# Mutating a nanobody against a DUF493 family protein

The target is a DUF493 family protein from an unclassified Halobacteriovorax.

Target sequence, possibly a single domain: MVTELEEFKALLDDQYTWPAPYLFKFIVPKEELKTLETLVEGNQITEKPSKHGKYIAVSFTAVCNSSDIVLDMYKKVSTIPGILSL

Starting nanobody, numbered sequentially like the target: DVQLVESGGGLVQPGGSLRLSCAASGDTFFIFSVGWYRQAPGKQRELVATIENPLMTKYADSVKGRFTISRDNAKNTVYLQMNSLRPEDTAVYYCNAAGGNEGDTRYDYWGQGTLVTVSS

Nothing here was measured: every structure and every effect on binding is a computed prediction.

## Step 1: N53D

N53D replaced Asn53 in the binder's CDR2, which only brushed the target's Ser85. The predicted binding verdict: much worse.

The variant had no reliable pose. Such a light contact hardly explains that, though a new negative charge may have been unwelcome near the target's C-terminal carboxylate. The starting design remained the baseline, the best design so far.

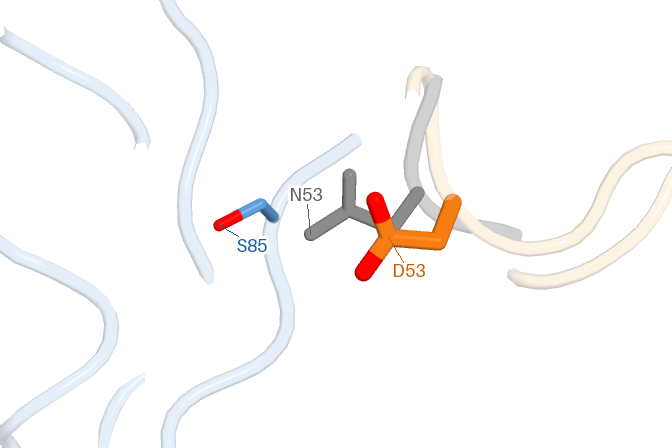
N53D near the target's Ser85, with the old side chain gray, the new one orange and target residues blue. Here and below, any dashes link polar atoms that lie close in one sampled model; the text follows the consensus of the predictions, so the two can differ.

## Step 2: T28D, F30Q and F32Y

All three mutations fell in CDR1. Thr28 grazed the target's Lys25, and Phe32 rested on its Leu84. Phe30 lay across a broad target patch formed by Ile27, Pro49, Ser50, Tyr55, Ile56 and Ala57. The outcome was a large predicted loss of binding.

No dependable complex emerged. Making a loop more polar where it covered hydrophobic surface probably hurt, but no single mutation could be blamed.

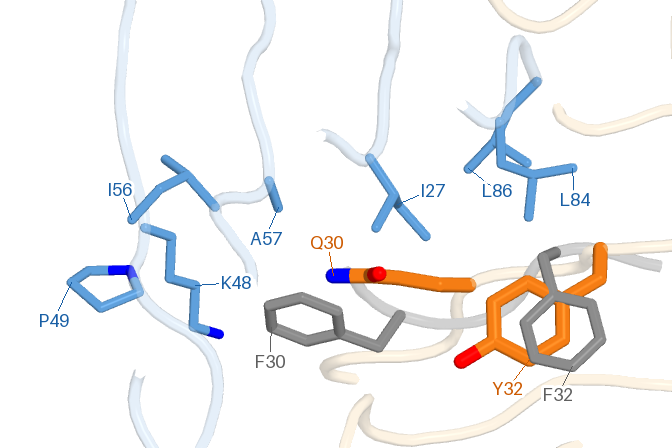
F30Q and F32Y with the target's Ile27, Pro49, Ala57 and Leu84.

## Step 3: F30K, F32I and E102Q

F30K and F32I replaced the same two rings. E102Q neutralized Glu102 in CDR3, which hydrogen-bonded to the target's Ser50 and to the backbone of Lys51, His52 and Gly53. Against the baseline, this variant was predicted to bind far more weakly.

Its placement was uncertain too. Lysine is costly to bury against nonpolar surface, although either companion mutation could have contributed.

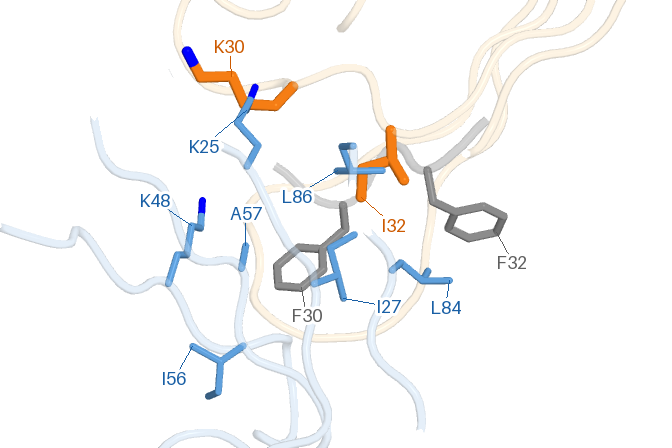
F30K and F32I, laid onto the earlier design's pose, with the target's Ile27, Ala57 and Leu84.

## Step 4: F30Y and E102Q

F30Y added a hydroxyl to the ring covering the target's Ile27 patch, while E102Q again altered the glutamate holding the target's Ser50 loop. Modelled binding worsened sharply.

Even these conservative changes left no trustworthy pose. The hydroxyl may have lacked room, or the glutamate may have been the better acceptor for backbone NH groups.

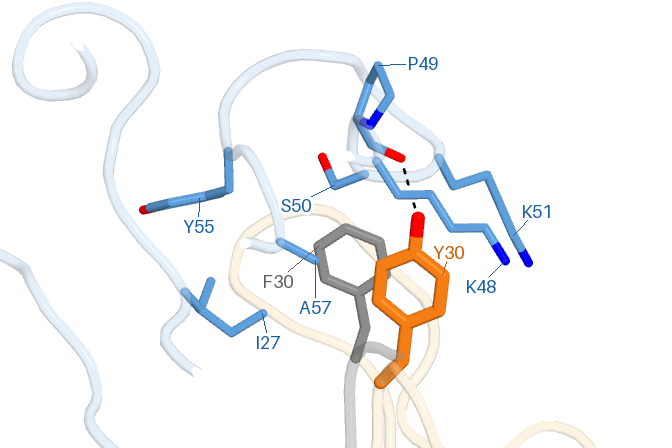
F30Y with the target's Ile27, Pro49, Tyr55 and Ala57.

## Step 5: F29S

F29S removed a CDR1 ring that leaned on the target's Lys48. The result was a predicted gain in binding.

Ser29 made only glancing contact with the target's Ile27, Lys48 and Ala57, so new packing did not explain the gain. Perhaps a small residue let the loop settle more comfortably. F29S joined the baseline.

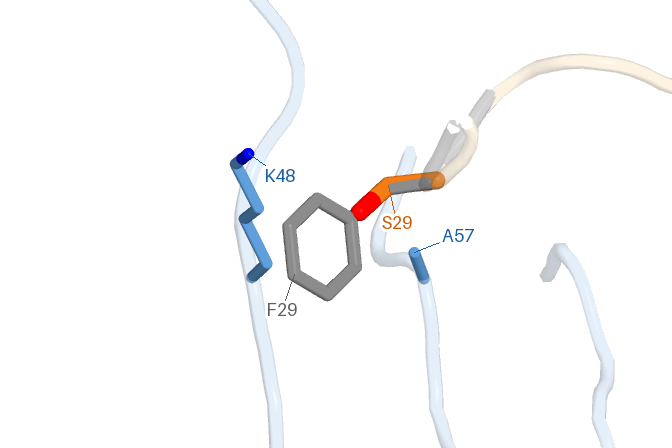
F29S beside the target's Lys48 and Ala57.

## Step 6: L55F, N101R and G103E

Leu55 in CDR2 packed against the target's helical Leu5 and Phe8. In CDR3, Asn101 and Gly103 skimmed the target's Lys51 and Tyr55, respectively. With L55F, N101R and G103E together, the variant was expected to bind more weakly than the baseline.

Phe55 additionally reached the target's Leu71 and Tyr74, but neither Arg101 nor Glu103 found a lasting partner. The binder's Glu102 traded packing on the target's His52 for contact with Tyr55. The new charges may have outweighed any benefit from the ring, and the set was dropped.

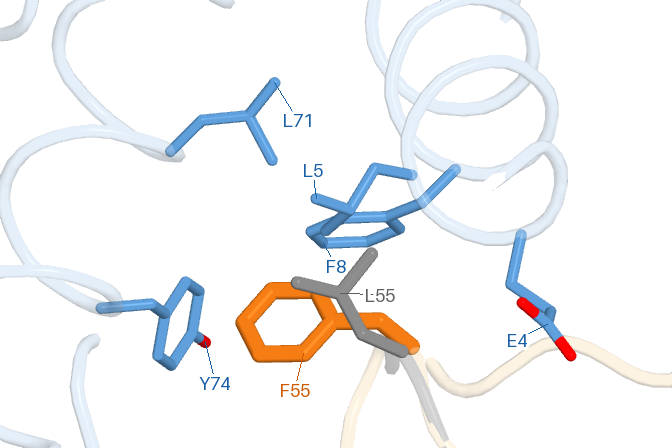
L55F among the target's Leu5, Phe8, Leu71 and Tyr74.

## Step 7: N101D

N101D put a negative charge where the binder's Asn101 lightly touched the target's Lys51. The computed verdict on binding: steady.

Asp101 formed a hydrogen bond to the backbone of Lys51. An exposed bond like this often just replaces one with water, which may be why it added nothing. Asn101 stayed.

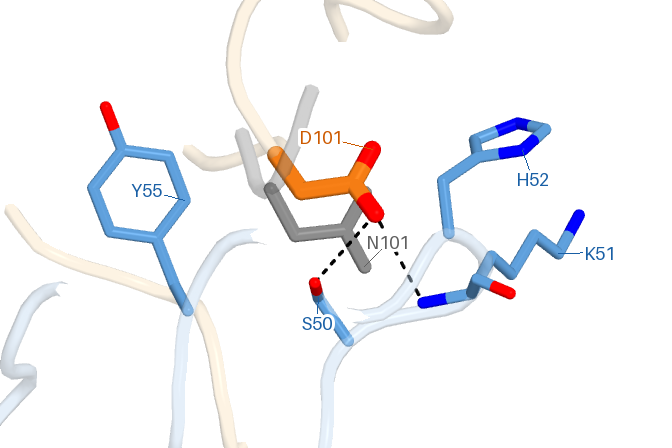
N101D near the target's Ser50, Lys51 and His52.

## Step 8: P54A and L55F

P54A shrank the CDR2 proline nestled against the target's Phe8, Tyr74 and Leu86. L55F enlarged its neighbor, which sat on the target's Leu5 and Phe8. The outcome was no real change in predicted binding.

Ala54 kept only the packing on Tyr74 but made a backbone hydrogen bond with the target's Ser85, possible because alanine has the NH that proline lacks. Phe55 added contact with Tyr74. Gains and losses may have cancelled, and neither mutation was kept.

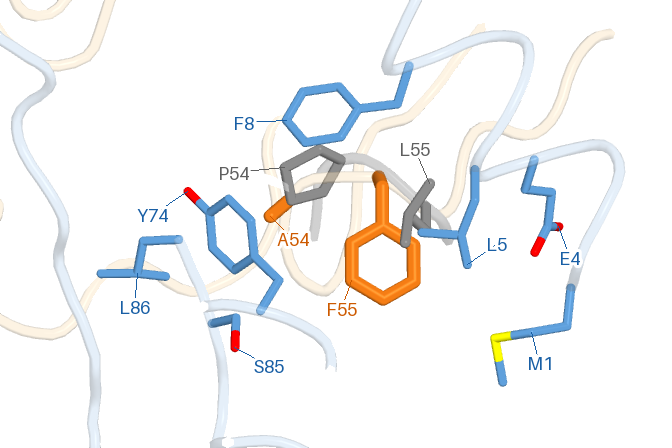
P54A and L55F with the target's Leu5, Phe8, Tyr74, Ser85 and Leu86.

## Step 9: T28A, F30W and I31V

In CDR1, T28A and I31V trimmed residues that had slight contact with the target, Thr28 at Lys25 and Ile31 at Ile27 and Leu86. F30W enlarged the ring on the Ile27 patch. Compared with the baseline, predicted binding was far weaker.

Trp30 touched the same target residues as phenylalanine, while Ala28 lost touch and Val31 only grazed Leu86. Those changes explained little. Tryptophan may have strained the fit, or the smaller neighbors may have loosened the loop.

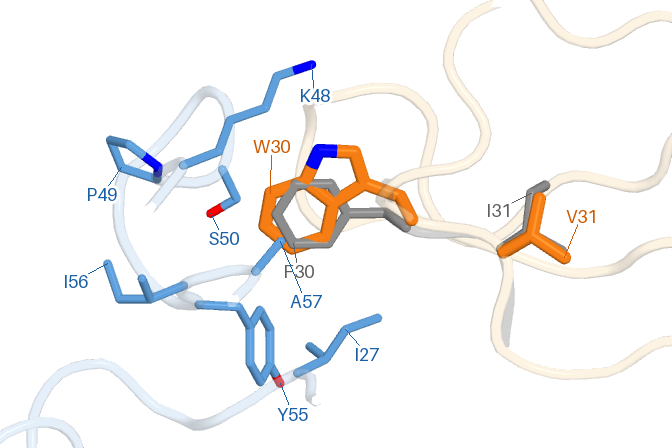
F30W and I31V with the target's Ile27, Pro49, Tyr55 and Ala57.

## Step 10: F30M

F30M alone replaced the binder's ring on the target's Ile27 patch. The predicted verdict: binding worsened.

Met30 held on to the target's Ile27, Ser50 and Ala57 but gave up Pro49, Tyr55 and Ile56. A flexible chain apparently covered this surface less well than a flat ring, so Phe30 stayed.

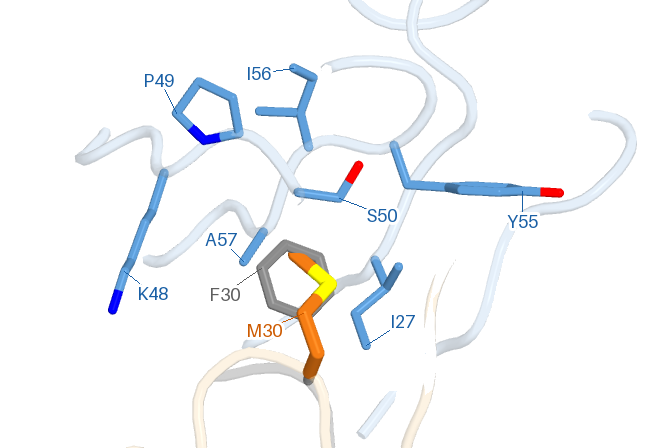
F30M with the target's Ile27, Pro49, Ser50, Tyr55, Ile56 and Ala57.

## Step 11: F30L and G103I

F30L put a branched side chain in place of that same ring. G103I added bulk in CDR3, where glycine scarcely met the target's Tyr55. Together they brought a gain in modelled binding.

Leu30 packed only on the target's Ile27 and Ser50, but Ile103 now covered Ile27 and Tyr55. The binder's Phe32 also gained Ile27 and Leu86, and its framework Arg71 reached Leu86, while Glu102 stopped packing on the target's His52. Isoleucine plausibly made up for the smaller residue at position 30, though neither mutation was tested alone. Both entered the baseline.

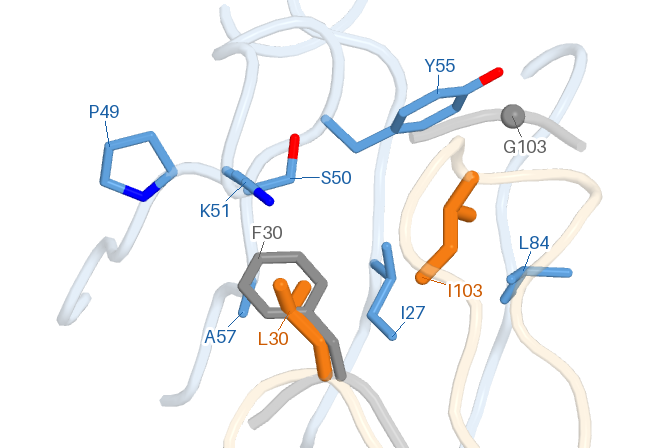
F30L and G103I around the target's Ile27, Ser50 and Tyr55.

## Step 12: S29Q and T57K

These mutations lengthened two lightly engaged binder residues: Ser29, near the target's Ile27, Lys48 and Ala57, and Thr57 in CDR2, near the target's Glu4. The variant was predicted to bind much more weakly than the baseline.

It had no convincing pose. Crowding at position 29 would fit the earlier preference for serine over phenylalanine, but the lysine could also have been responsible.

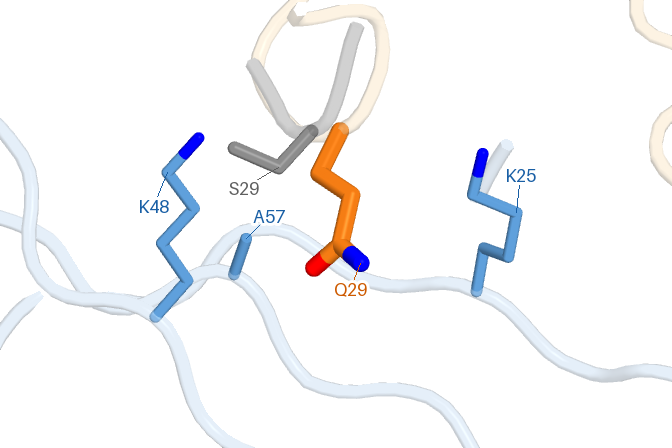
S29Q near the target's Lys25, Lys48 and Ala57.

## Step 13: L30F, L55F and T57R

L30F restored the ring where the binder's Leu30 touched the target's Ile27 and Ser50. L55F replaced the leucine on the target's Leu5 and Phe8, and T57R the threonine brushing its Glu4. The computed binding verdict: improved.

Phe30 reclaimed its whole patch plus the target's Lys48, although the binder's Phe32 let go of Ile27. Phe55 spread across the target's Met1, Leu5, Phe8, Leu71 and Tyr74. Arg57 formed a salt bridge with the target's Glu7 and a hydrogen bond to the Glu4 backbone. Fuller hydrophobic packing and a well-matched charge probably shared the credit. All three were carried forward.

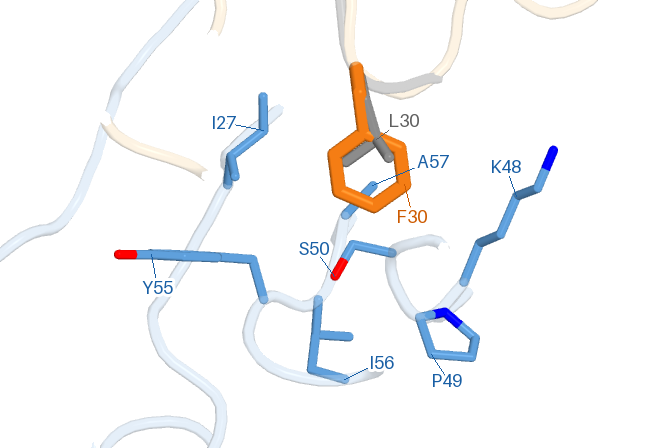
L30F with the target's Ile27, Lys48, Pro49, Tyr55 and Ala57.

## Step 14: F32V

F32V shortened the CDR1 residue resting on the target's Leu84 and Leu86. The outcome was a predicted loss of binding.

Val32 reached only Leu84. In CDR2, Asn53 stopped packing on the target's Ser85, and Arg57 lost its hydrogen bond to Glu4 and its packing on Glu7. The ring seemed both to span the leucines and to steady the neighboring loop, and it was retained.

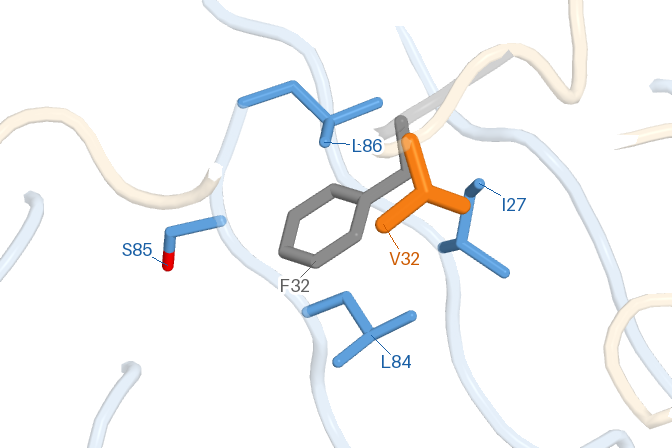
F32V with the target's Leu84, Ser85 and Leu86.

## Step 15: F55Y, R57I and D104N

F55Y added a hydroxyl to the ring among the target's helices, and R57I removed the arginine paired with its Glu7. D104N neutralized a CDR3 aspartate just touching the target's His52. Relative to the baseline, expected binding was far weaker.

The binder's Tyr55 lost the target's Met1 and Leu71, Ile57 only grazed Glu7 and Leu11, and Asn104 had no stable contact. Other contacts slipped too, including the framework hydrogen bond from Asp72 to the target's Gln15. The missing salt bridge and a polar group in a hydrophobic site were both plausible causes.

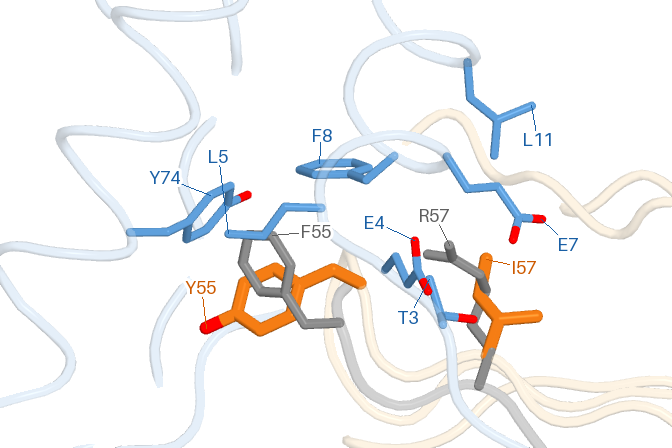
F55Y and R57I with the target's Leu5, Glu7, Phe8, Leu11 and Tyr74.

## Step 16: F30S and P54F

F30S stripped the ring from the target's Ile27 patch, while P54F enlarged the proline against its Phe8, Tyr74 and Leu86. Predicted binding worsened greatly.

The nanobody adopted a different pose. Ser30 had no consistent contact, while Phe54 kept the proline's partners and added the target's Ser85. Losing one anchor while enlarging another may have shifted the binder.

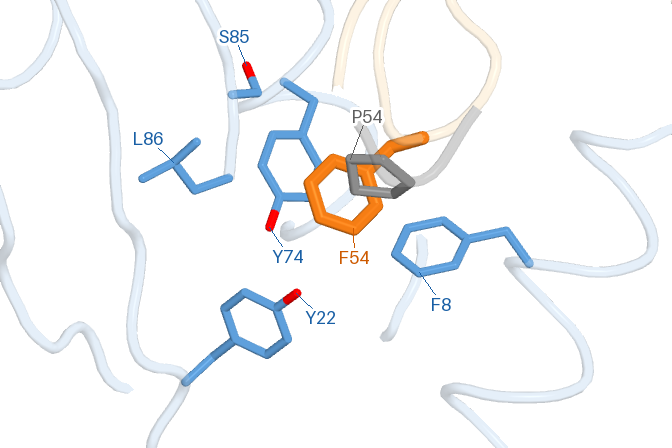
P54F with the target's Phe8, Tyr74, Ser85 and Leu86.

## Step 17: D27P, F30L and F55I

D27P removed the CDR1 aspartate that formed a salt bridge with the target's Lys48. F30L and F55I replaced the rings on the target's Ile27 patch and among its helices. The outcome was a large loss of modelled binding.

No credible pose remained. Leucine at position 30 had been tolerated in step 11, so the likelier cause was proline's backbone constraint, the lost salt bridge, isoleucine's shape or their combination. The baseline stood.

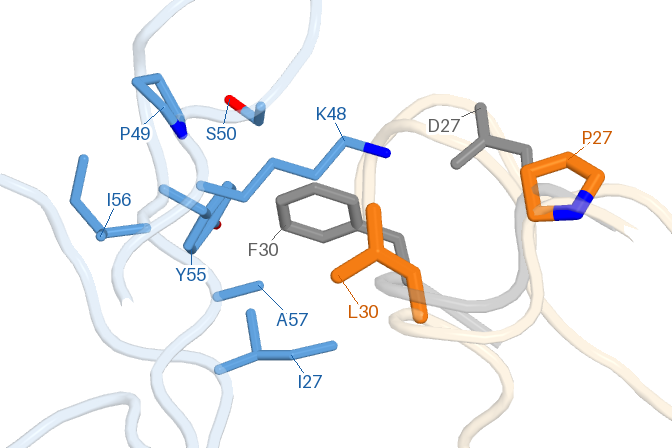
F30L and D27P with the target's Ile27, Lys48, Pro49 and Tyr55.

## What this target wants from a binder

The best design came from step 13 and differed from the start by F29S, L55F, T57R and G103I. It was predicted to bind far better than the starting nanobody, with a confidently modelled interface.

Final sequence: DVQLVESGGGLVQPGGSLRLSCAASGDTSFIFSVGWYRQAPGKQRELVATIENPFMRKYADSVKGRFTISRDNAKNTVYLQMNSLRPEDTAVYYCNAAGGNEIDTRYDYWGQGTLVTVSS

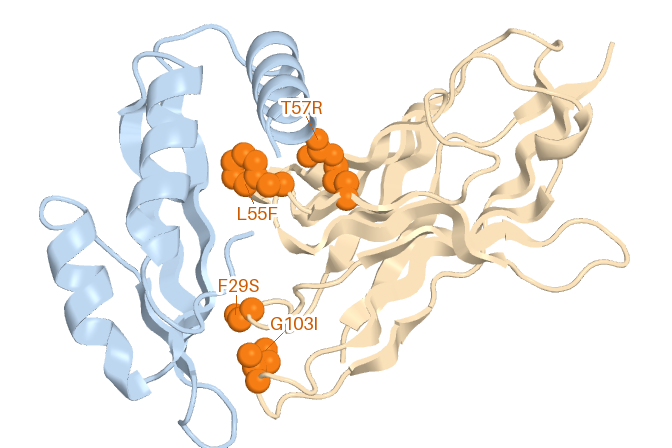
The final complex, with the target pale blue, the binder pale orange and side chains that differ from the start as orange spheres.

The predictions favor hydrophobic cover on two parts of the target. Around its Ile27, Tyr55 and Leu84, the binder did best with Phe30, Phe32 and Ile103. Against its Leu5, Phe8 and Tyr74, the best design used compact Pro54 and aromatic Phe55. Single mutations directly supported phenylalanine at positions 30 and 32 and small serine at 29, whereas Phe55, Arg57 and Ile103 succeeded only in combinations.

The favored design also paired opposite charges, the binder's Asp27 with the target's Lys48 and Arg57 with Glu7. Its Glu102 made a backbone hydrogen bond to the target's Tyr55. Framework residues contributed but were never varied: Thr68 and Ser70 packed on the target's Leu11, Asp72 bonded to Gln15, and Asn73 bonded to the backbone of Leu23 and Leu86.

The predictions argue against aspartate at binder position 53 and valine at 32. More tentatively, they disfavor polar or oversized residues at 30, bulk at 29, a hydroxyl at 55 and unpartnered charges in CDR3.